The target is the pentacotripeptide-repeat region of a PRORP domain-containing protein from Selaginella moellendorffii. The site is a largely helical surface where nonpolar side chains lie among charged ones, and the binder is a 71-residue minibinder. All structures and binding effects here are computed rather than measured, so they may be mistaken.

Target sequence: MIAAYARFGHVTLAFESFREFVLQGGLADDVTFINLISACSHAGKLREAWDYFMLMRGEFAIDPVRQHYVCIVDLLSRSGRLVEAAELLKSMPFVPDVISWTNFLSACGAYSNLELASEALYQVSELEEECSAAYILLANIFASAGRLDDAERVRKEMADKGLKAVTESSFIWLRKQEQTERLT

Starting binder: NKKKEEKKEEEANMAEEMYQIVKEKVEEEGTEVTDEILDYAMKKVQEKYPEVELPIFIILKMYILAKFELN

Structure prediction before any mutation:
Amino acid sequence: MIAAYARFGHVTLAFESFREFVLQGGLADDVTFINLISACSHAGKLREAWDYFMLMRGEFAIDPVRQHYVCIVDLLSRSGRLVEAAELLKSMPFVPDVISWTNFLSACGAYSNLELASEALYQVSELEEECSAAYILLANIFASAGRLDDAERVRKEMADKGLKAVTESSFIWLRKQEQTERLT
Amino acid sequence: NKKKEEKKEEEANMAEEMYQIVKEKVEEEGTEVTDEILDYAMKKVQEKYPEVELPIFIILKMYILAKFELN
Repeated sequence: MIAAYARFGHVTLAFESFREFVLQGGLADDVTFINLISACSHAGKLREAWDYFMLMRGEFAIDPVRQHYVCIVDLLSRSGRLVEAAELLKSMPFVPDVISWTNFLSACGAYSNLELASEALYQVSELEEECSAAYILLANIFASAGRLDDAERVRKEMADKGLKAVTESSFIWLRKQEQTERLT
Repeated sequence: NKKKEEKKEEEANMAEEMYQIVKEKVEEEGTEVTDEILDYAMKKVQEKYPEVELPIFIILKMYILAKFELN
């Protein structure tokens, strides 16, 4: 019930469902608060996200896990608070995954923060050897900003590392589509 | 236990103290809440609560900003 409301950004309904669950003797856990904070993240409700985060830590004595921090990083990123999102990614007591940094990279592009976008690419490249998607994303961000020399530099760096602009999975996907269409 | 209750009370006091520092600074300068004022207040609170980890202060900073934007 809470997860369904969270998925659609219904913060008030998610809270009411949570309140009823607890009053009926339900045991809130880390997943309960992931759903509540995720609802706030999708709705852009930063104050409410803090309230749930502190309620979790205080009244419910639940220590935050990686996903609690990631939900707040995503909220900050969508809100354009990119400096704070980057600081949280770097200081949270969990190693961020490739998905977290890639989502942050995209947000940097949406807000034209090219410096933080470049830092996000660096972080992805430290976590994953096959990071051509992140290089392509940053190059496209530079190009969209009119920074064509920087876009070319990023593409050259990708090539110098032996990363392909078009992956084998792209061609495999296309062949699968052709095979599926022939069978139908 | 005593440690959990002390930590919970400390964090509640920390948030209220940061709010009051920002409020005073806004009134003193006659401006809207700025990143400079938020960073000033966060630094003051960090000095008083050195045991609190940095992620908590980052989230608190954004909470305080949201409180003033809703007013």

Each step is compared with the reference, the best design so far, which is initially the starting binder.

## Step 1: E11W

Problem: Binder E11, in helix 1, touches target M54 and forms a salt bridge with R57. True or false: E11W changes binding very little.

Solution: True, as predicted, so the reference stays. Tryptophan lies against target F53, M54, R57 and G58, perhaps offsetting the lost bridge and binder I56's lost packing.

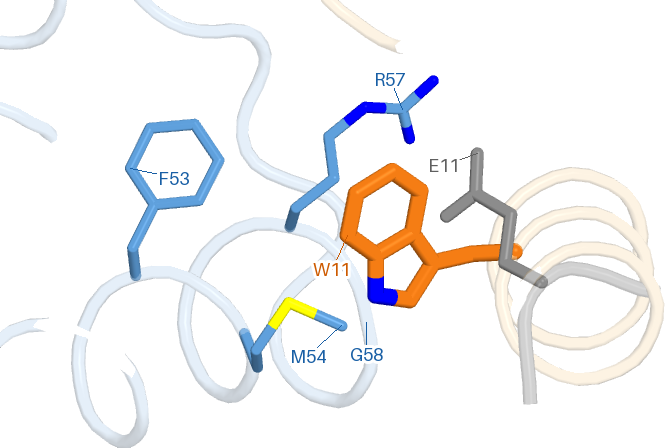
E11W near target F53, M54, R57 and G58, with the old side chain gray, the new one orange and target residues blue. Each close-up shows one of several predicted models, with close polar atoms joined by dashes; the text counts only contacts that most of the models share.

## Step 2: I58R

Problem: Binder I58, in helix 3, rests against target E84, E87 and L88. Which binds more strongly, I58R or the reference?

Solution: The reference is predicted to bind far more strongly. The variant cannot be placed reliably, so its contacts are unknown. Nonpolar packing may matter more here than attraction to the glutamates.

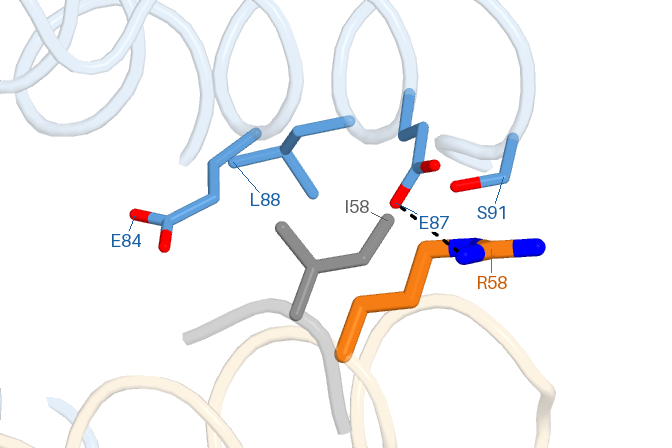
I58R near target E84, E87 and L88.

## Step 3: E11Y and I59V

Problem: Binder E11 pairs with target R57, while binder I59 in helix 3 nestles among target W50, F53, Y69, I72 and L88. Does combining E11Y and I59V sacrifice binding strength?

Solution: Yes, predicted strength falls sharply. Tyrosine hydrogen-bonds to target R57, while valine reaches only W50 and I72. An underfilled pocket is plausible, though neither substitution is tested alone.

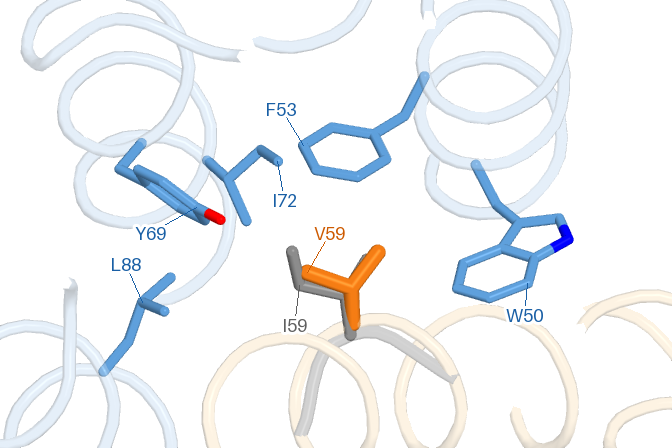
I59V near target W50, F53, Y69, I72 and L88.

## Step 4: K8L

Problem: Binder K8, in helix 1, touches target G58 and forms a salt bridge with E59. True or false: K8L changes binding very little.

Solution: True in the model, and the reference stays. Leucine meets target R57 and G58, suggesting that packing can replace this bridge.

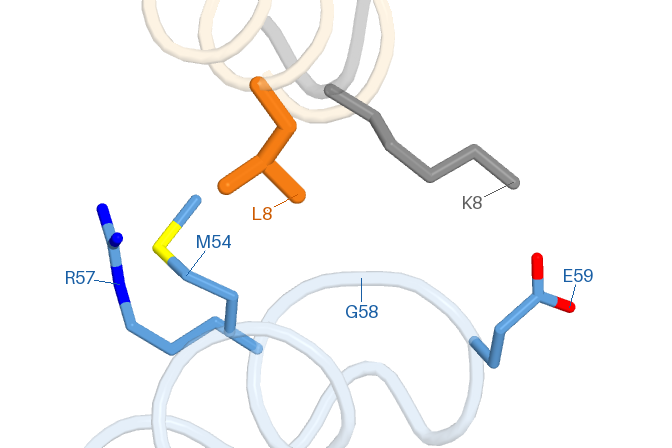
K8L near target R57, G58 and E59.

## Step 5: I59A and L70I

Problem: Binder I59 occupies the pocket beside target W50, and binder L70, in the terminal loop, touches target R47. Which binds more strongly, I59A with L70I or the reference?

Solution: The reference is predicted to be stronger. Isoleucine still touches target R47, but alanine reaches only W50 and F53, and nearby helix 3 contacts disappear. Lost pocket packing may be responsible, though the effects are not separated.

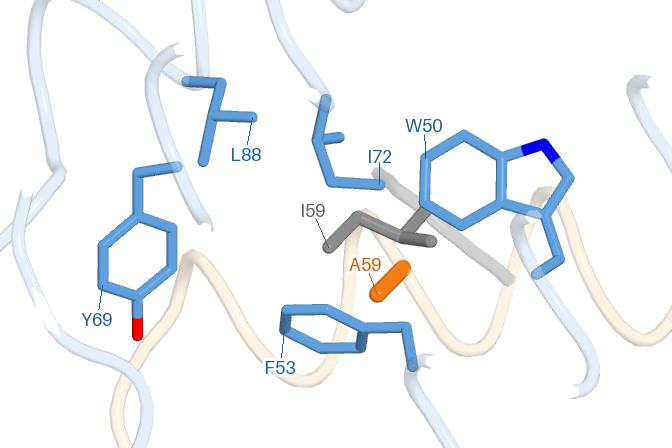
I59A near target W50, F53, Y69, I72 and L88.

## Step 6: I59G

Problem: Binder I59 contacts the target's aromatic W50, F53 and Y69. Does I59G sacrifice binding strength?

Solution: Yes, the predicted loss is large. Glycine only grazes target W50. It probably leaves a cavity and may also loosen the helix.

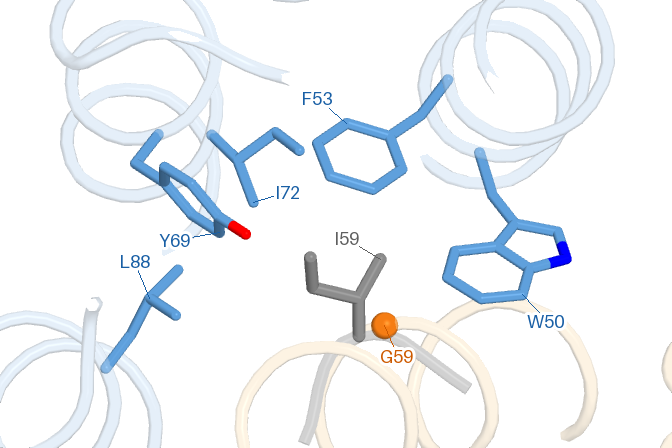
I59G near target W50, F53, Y69, I72 and L88.

## Step 7: P55Y

Problem: Binder P55, near the start of helix 3, touches target Y69, S91 and M92. True or false: P55Y changes binding very little.

Solution: True, by prediction, so the reference stays. Tyrosine keeps those partners and adds target P93, but binder I56 and I58 lose some packing. The changes may cancel.

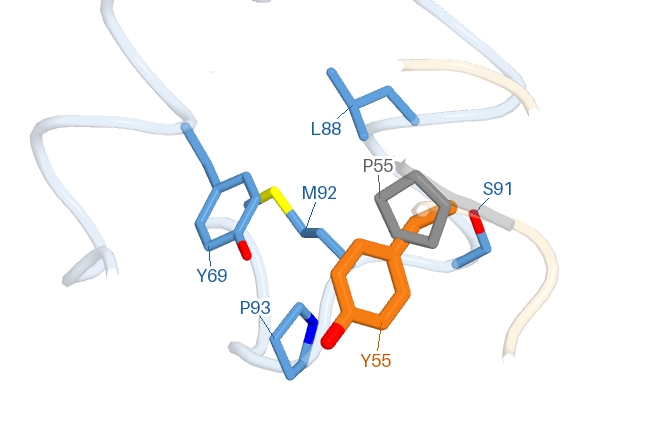
P55Y near target Y69, S91, M92 and P93.

## Step 8: E16A

Problem: Binder E16, in helix 1, has no lasting target contact. Which binds more strongly, E16A or the reference?

Solution: Neither; their predicted binding looks equivalent, and the reference stays. Alanine also makes no steady contact, which probably explains the tolerance.

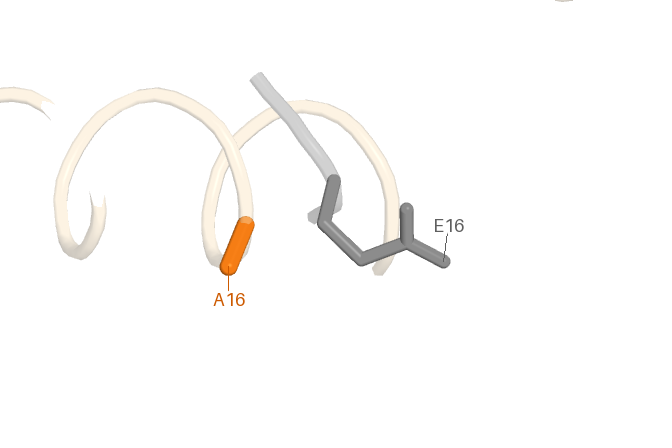
E16A, with no target residue close enough to be drawn.

## Step 9: I58K

Problem: Binder I58 lies against target L88 and the acidic E84 and E87. Does I58K sacrifice binding strength?

Solution: Yes, predicted strength drops. Lysine forms a salt bridge with target E87 but leaves E84 and L88. As with arginine, charge seems a poor replacement for nonpolar packing.

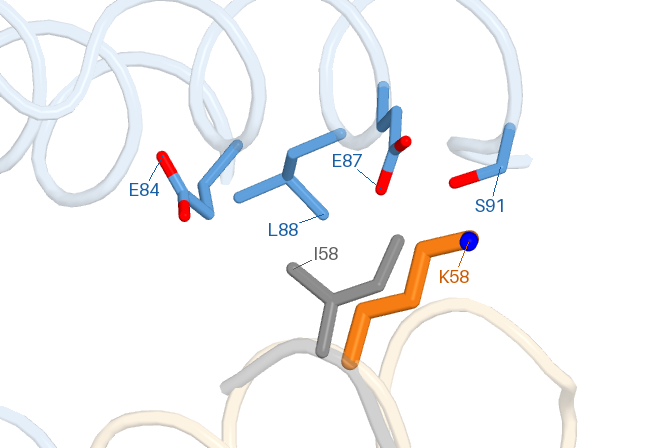
I58K near target E84, E87 and L88.

## Step 10: P55V

Problem: Binder P55 sits against target Y69, S91 and M92. True or false: P55V changes binding very little.

Solution: False; modelled binding deteriorates. Valine meets target F53, Y69 and L88, leaving S91 and M92. Its branched shape may fit the start of this helix less well.

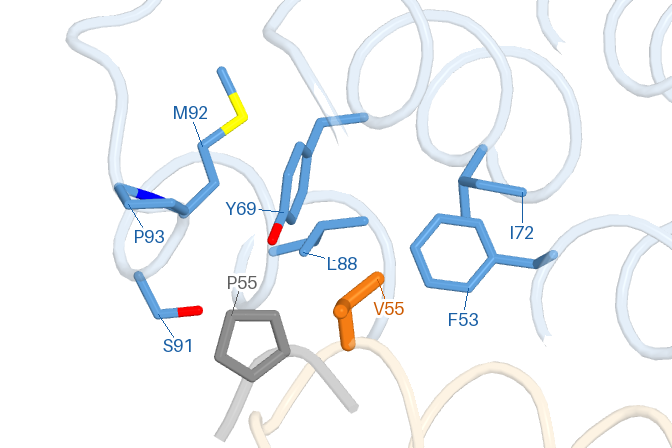
P55V near target F53, Y69, L88, S91 and M92.

## Step 11: E47K and I59M

Problem: Binder E47, in helix 2, has no steady target contact, while binder I59 fills the pocket by target W50. Which binds more strongly, E47K with I59M or the reference?

Solution: The variant appears stronger in the prediction and becomes the reference, carrying both substitutions forward. Lysine makes no steady contact, and methionine touches target W50, F53 and I72, no longer Y69 or L88. The contacts do not explain the gain, and neither substitution can be credited alone.

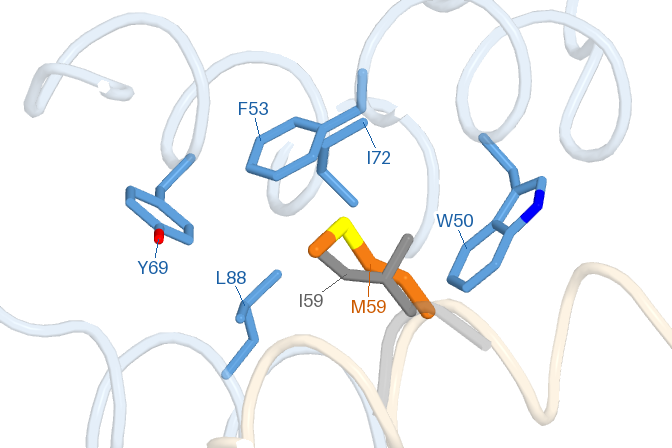
I59M near target W50, F53 and I72.

## Step 12: L54H and P55Y

Problem: In helix 3, binder L54 touches target S91, and binder P55 now touches target Y69, L88 and S91. Does combining L54H and P55Y sacrifice binding strength?

Solution: Yes, computed strength falls steeply. Histidine keeps target S91 and tyrosine meets Y69, S91, M92 and P93, but binder I56 loses target W50, M54 and R57. P55Y's earlier tolerance casts suspicion on histidine or the combination, although the reference has since changed.

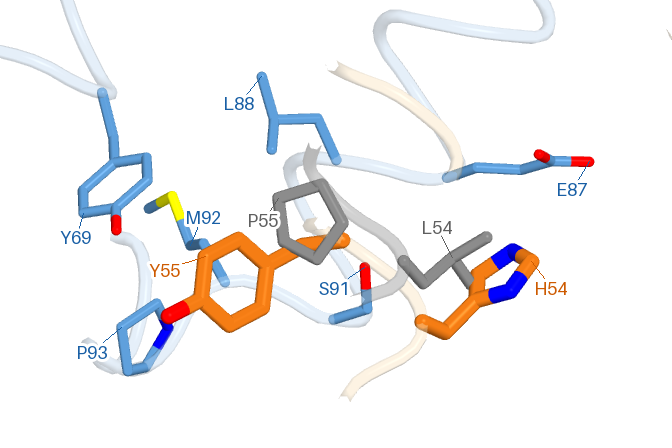
L54H and P55Y near target Y69, S91, M92 and P93.

## Step 13: E11F and A15L

Problem: In helix 1, binder E11 pairs with target R57, and binder A15 brushes target W50. True or false: E11F with A15L changes binding very little.

Solution: False; predicted binding weakens. Both new side chains meet target M54, and phenylalanine also touches R57 and G58. The salt bridges to target R57 and E59 vanish, which may outweigh the added packing, but individual effects are unresolved.

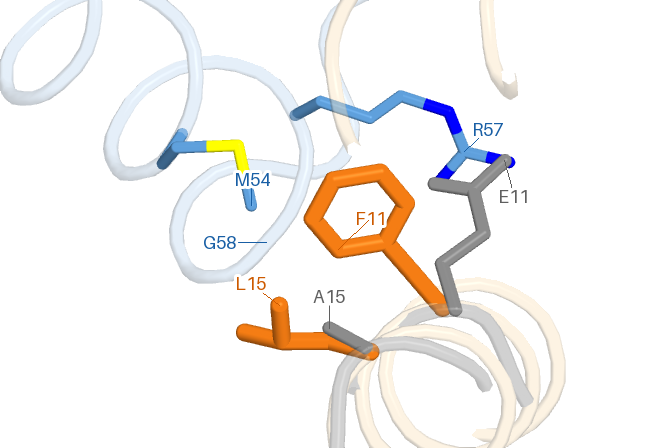
E11F and A15L near target M54, R57 and G58, with the old binder laid onto the new pose.

## Step 14: P55S

Problem: Binder P55 rests on target Y69, L88 and S91. Which binds more strongly, P55S or the reference?

Solution: The reference, by a wide predicted margin. Serine keeps only target S91 and is probably too small and polar to cover Y69 and L88.

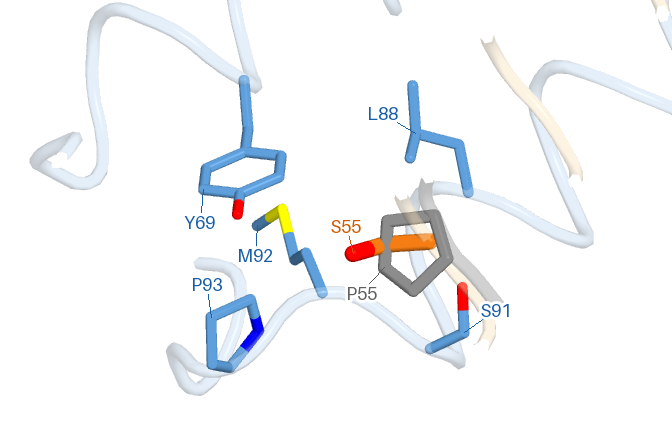
P55S near target Y69, L88 and S91.

## Step 15: M62W

Problem: Binder M62, in helix 3, touches target L46, L76, R81 and E84. Does M62W sacrifice binding strength?

Solution: Yes, predicted strength is greatly reduced. Tryptophan keeps target L46, L76 and R81 but loses E84, and binder D35 loses its salt bridge to target R81. The rigid rings may crowd a space that suits flexible methionine.

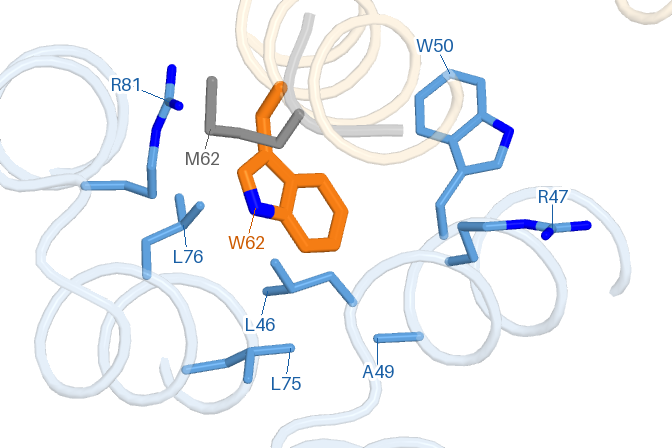
M62W near target L46, L76 and R81.

## Step 16: L65Y

Problem: Binder L65, in helix 3, only skims target R81. True or false: L65Y changes binding very little.

Solution: False; predicted binding improves, and this variant becomes the reference. Tyrosine lies against target L46, while binder A66 and K67 gain contacts with target L46 and R47, respectively. The ring probably covers nonpolar surface that leucine misses.

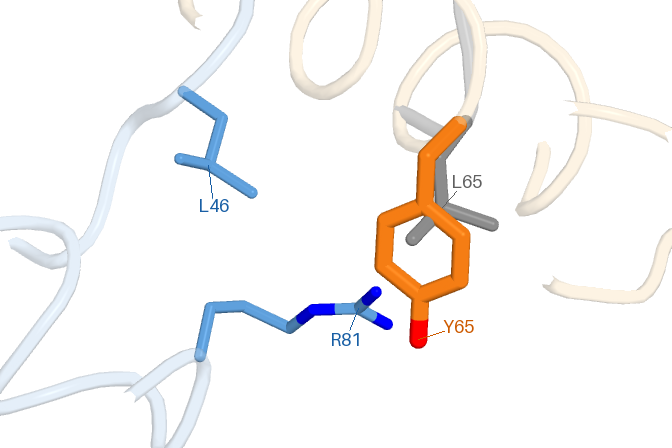
L65Y near target L46 and R81.

## Step 17: P55A

Problem: Binder P55 still meets target Y69, L88 and S91. Which binds more strongly, P55A or the reference?

Solution: The reference is expected to bind more strongly. Alanine retains only target S91, and binder Y65 loses target L46. Though helix-friendly, alanine seems too small to replace proline's ring.

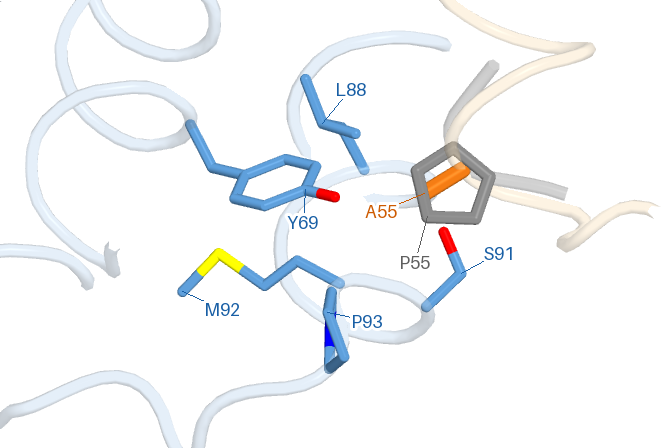
P55A near target Y69, L88 and S91.

## The final design

The best design, from step 16, carries E47K, I59M and L65Y. It is predicted to bind far better than the starting binder, with a confidently modelled interface.

Final binder: NKKKEEKKEEEANMAEEMYQIVKEKVEEEGTEVTDEILDYAMKKVQKKYPEVELPIFIMLKMYIYAKFELN

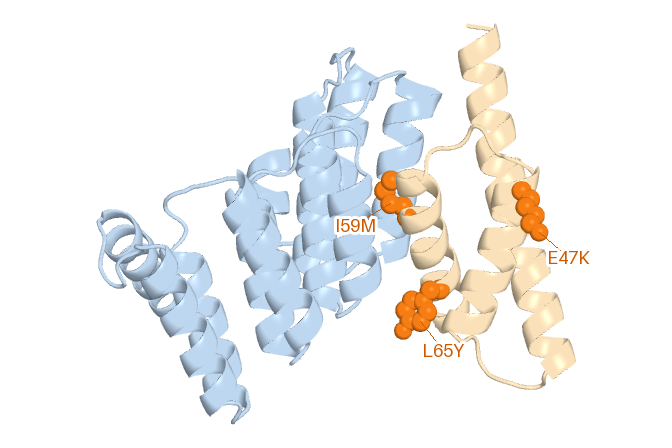
The final complex, with the target pale blue, the binder pale orange and side chains that differ from the start as orange spheres.

## What this target wants

The predictions favor an interface carried by binder helix 3. Position 59 suits a sizeable nonpolar side chain against target W50, F53 and I72, either isoleucine or, alongside E47K, methionine. They favor binder I58 against target L88, flexible M62 by target L76 and R81, and aromatic Y65 on target L46. Proline suits binder position 55, where tyrosine is tolerated alone in the starting design.

Around this core, binder K8, E11, D35 and K61 form salt bridges with target E59, R57, R81 and E84, respectively, although K8L and E11W each leave predicted binding about the same.

The predictions argue against small side chains at binder position 59, positive charge at 58, tryptophan at 62, and valine, serine or alanine at 55. They also disfavor the pairs L54H with P55Y and E11F with A15L.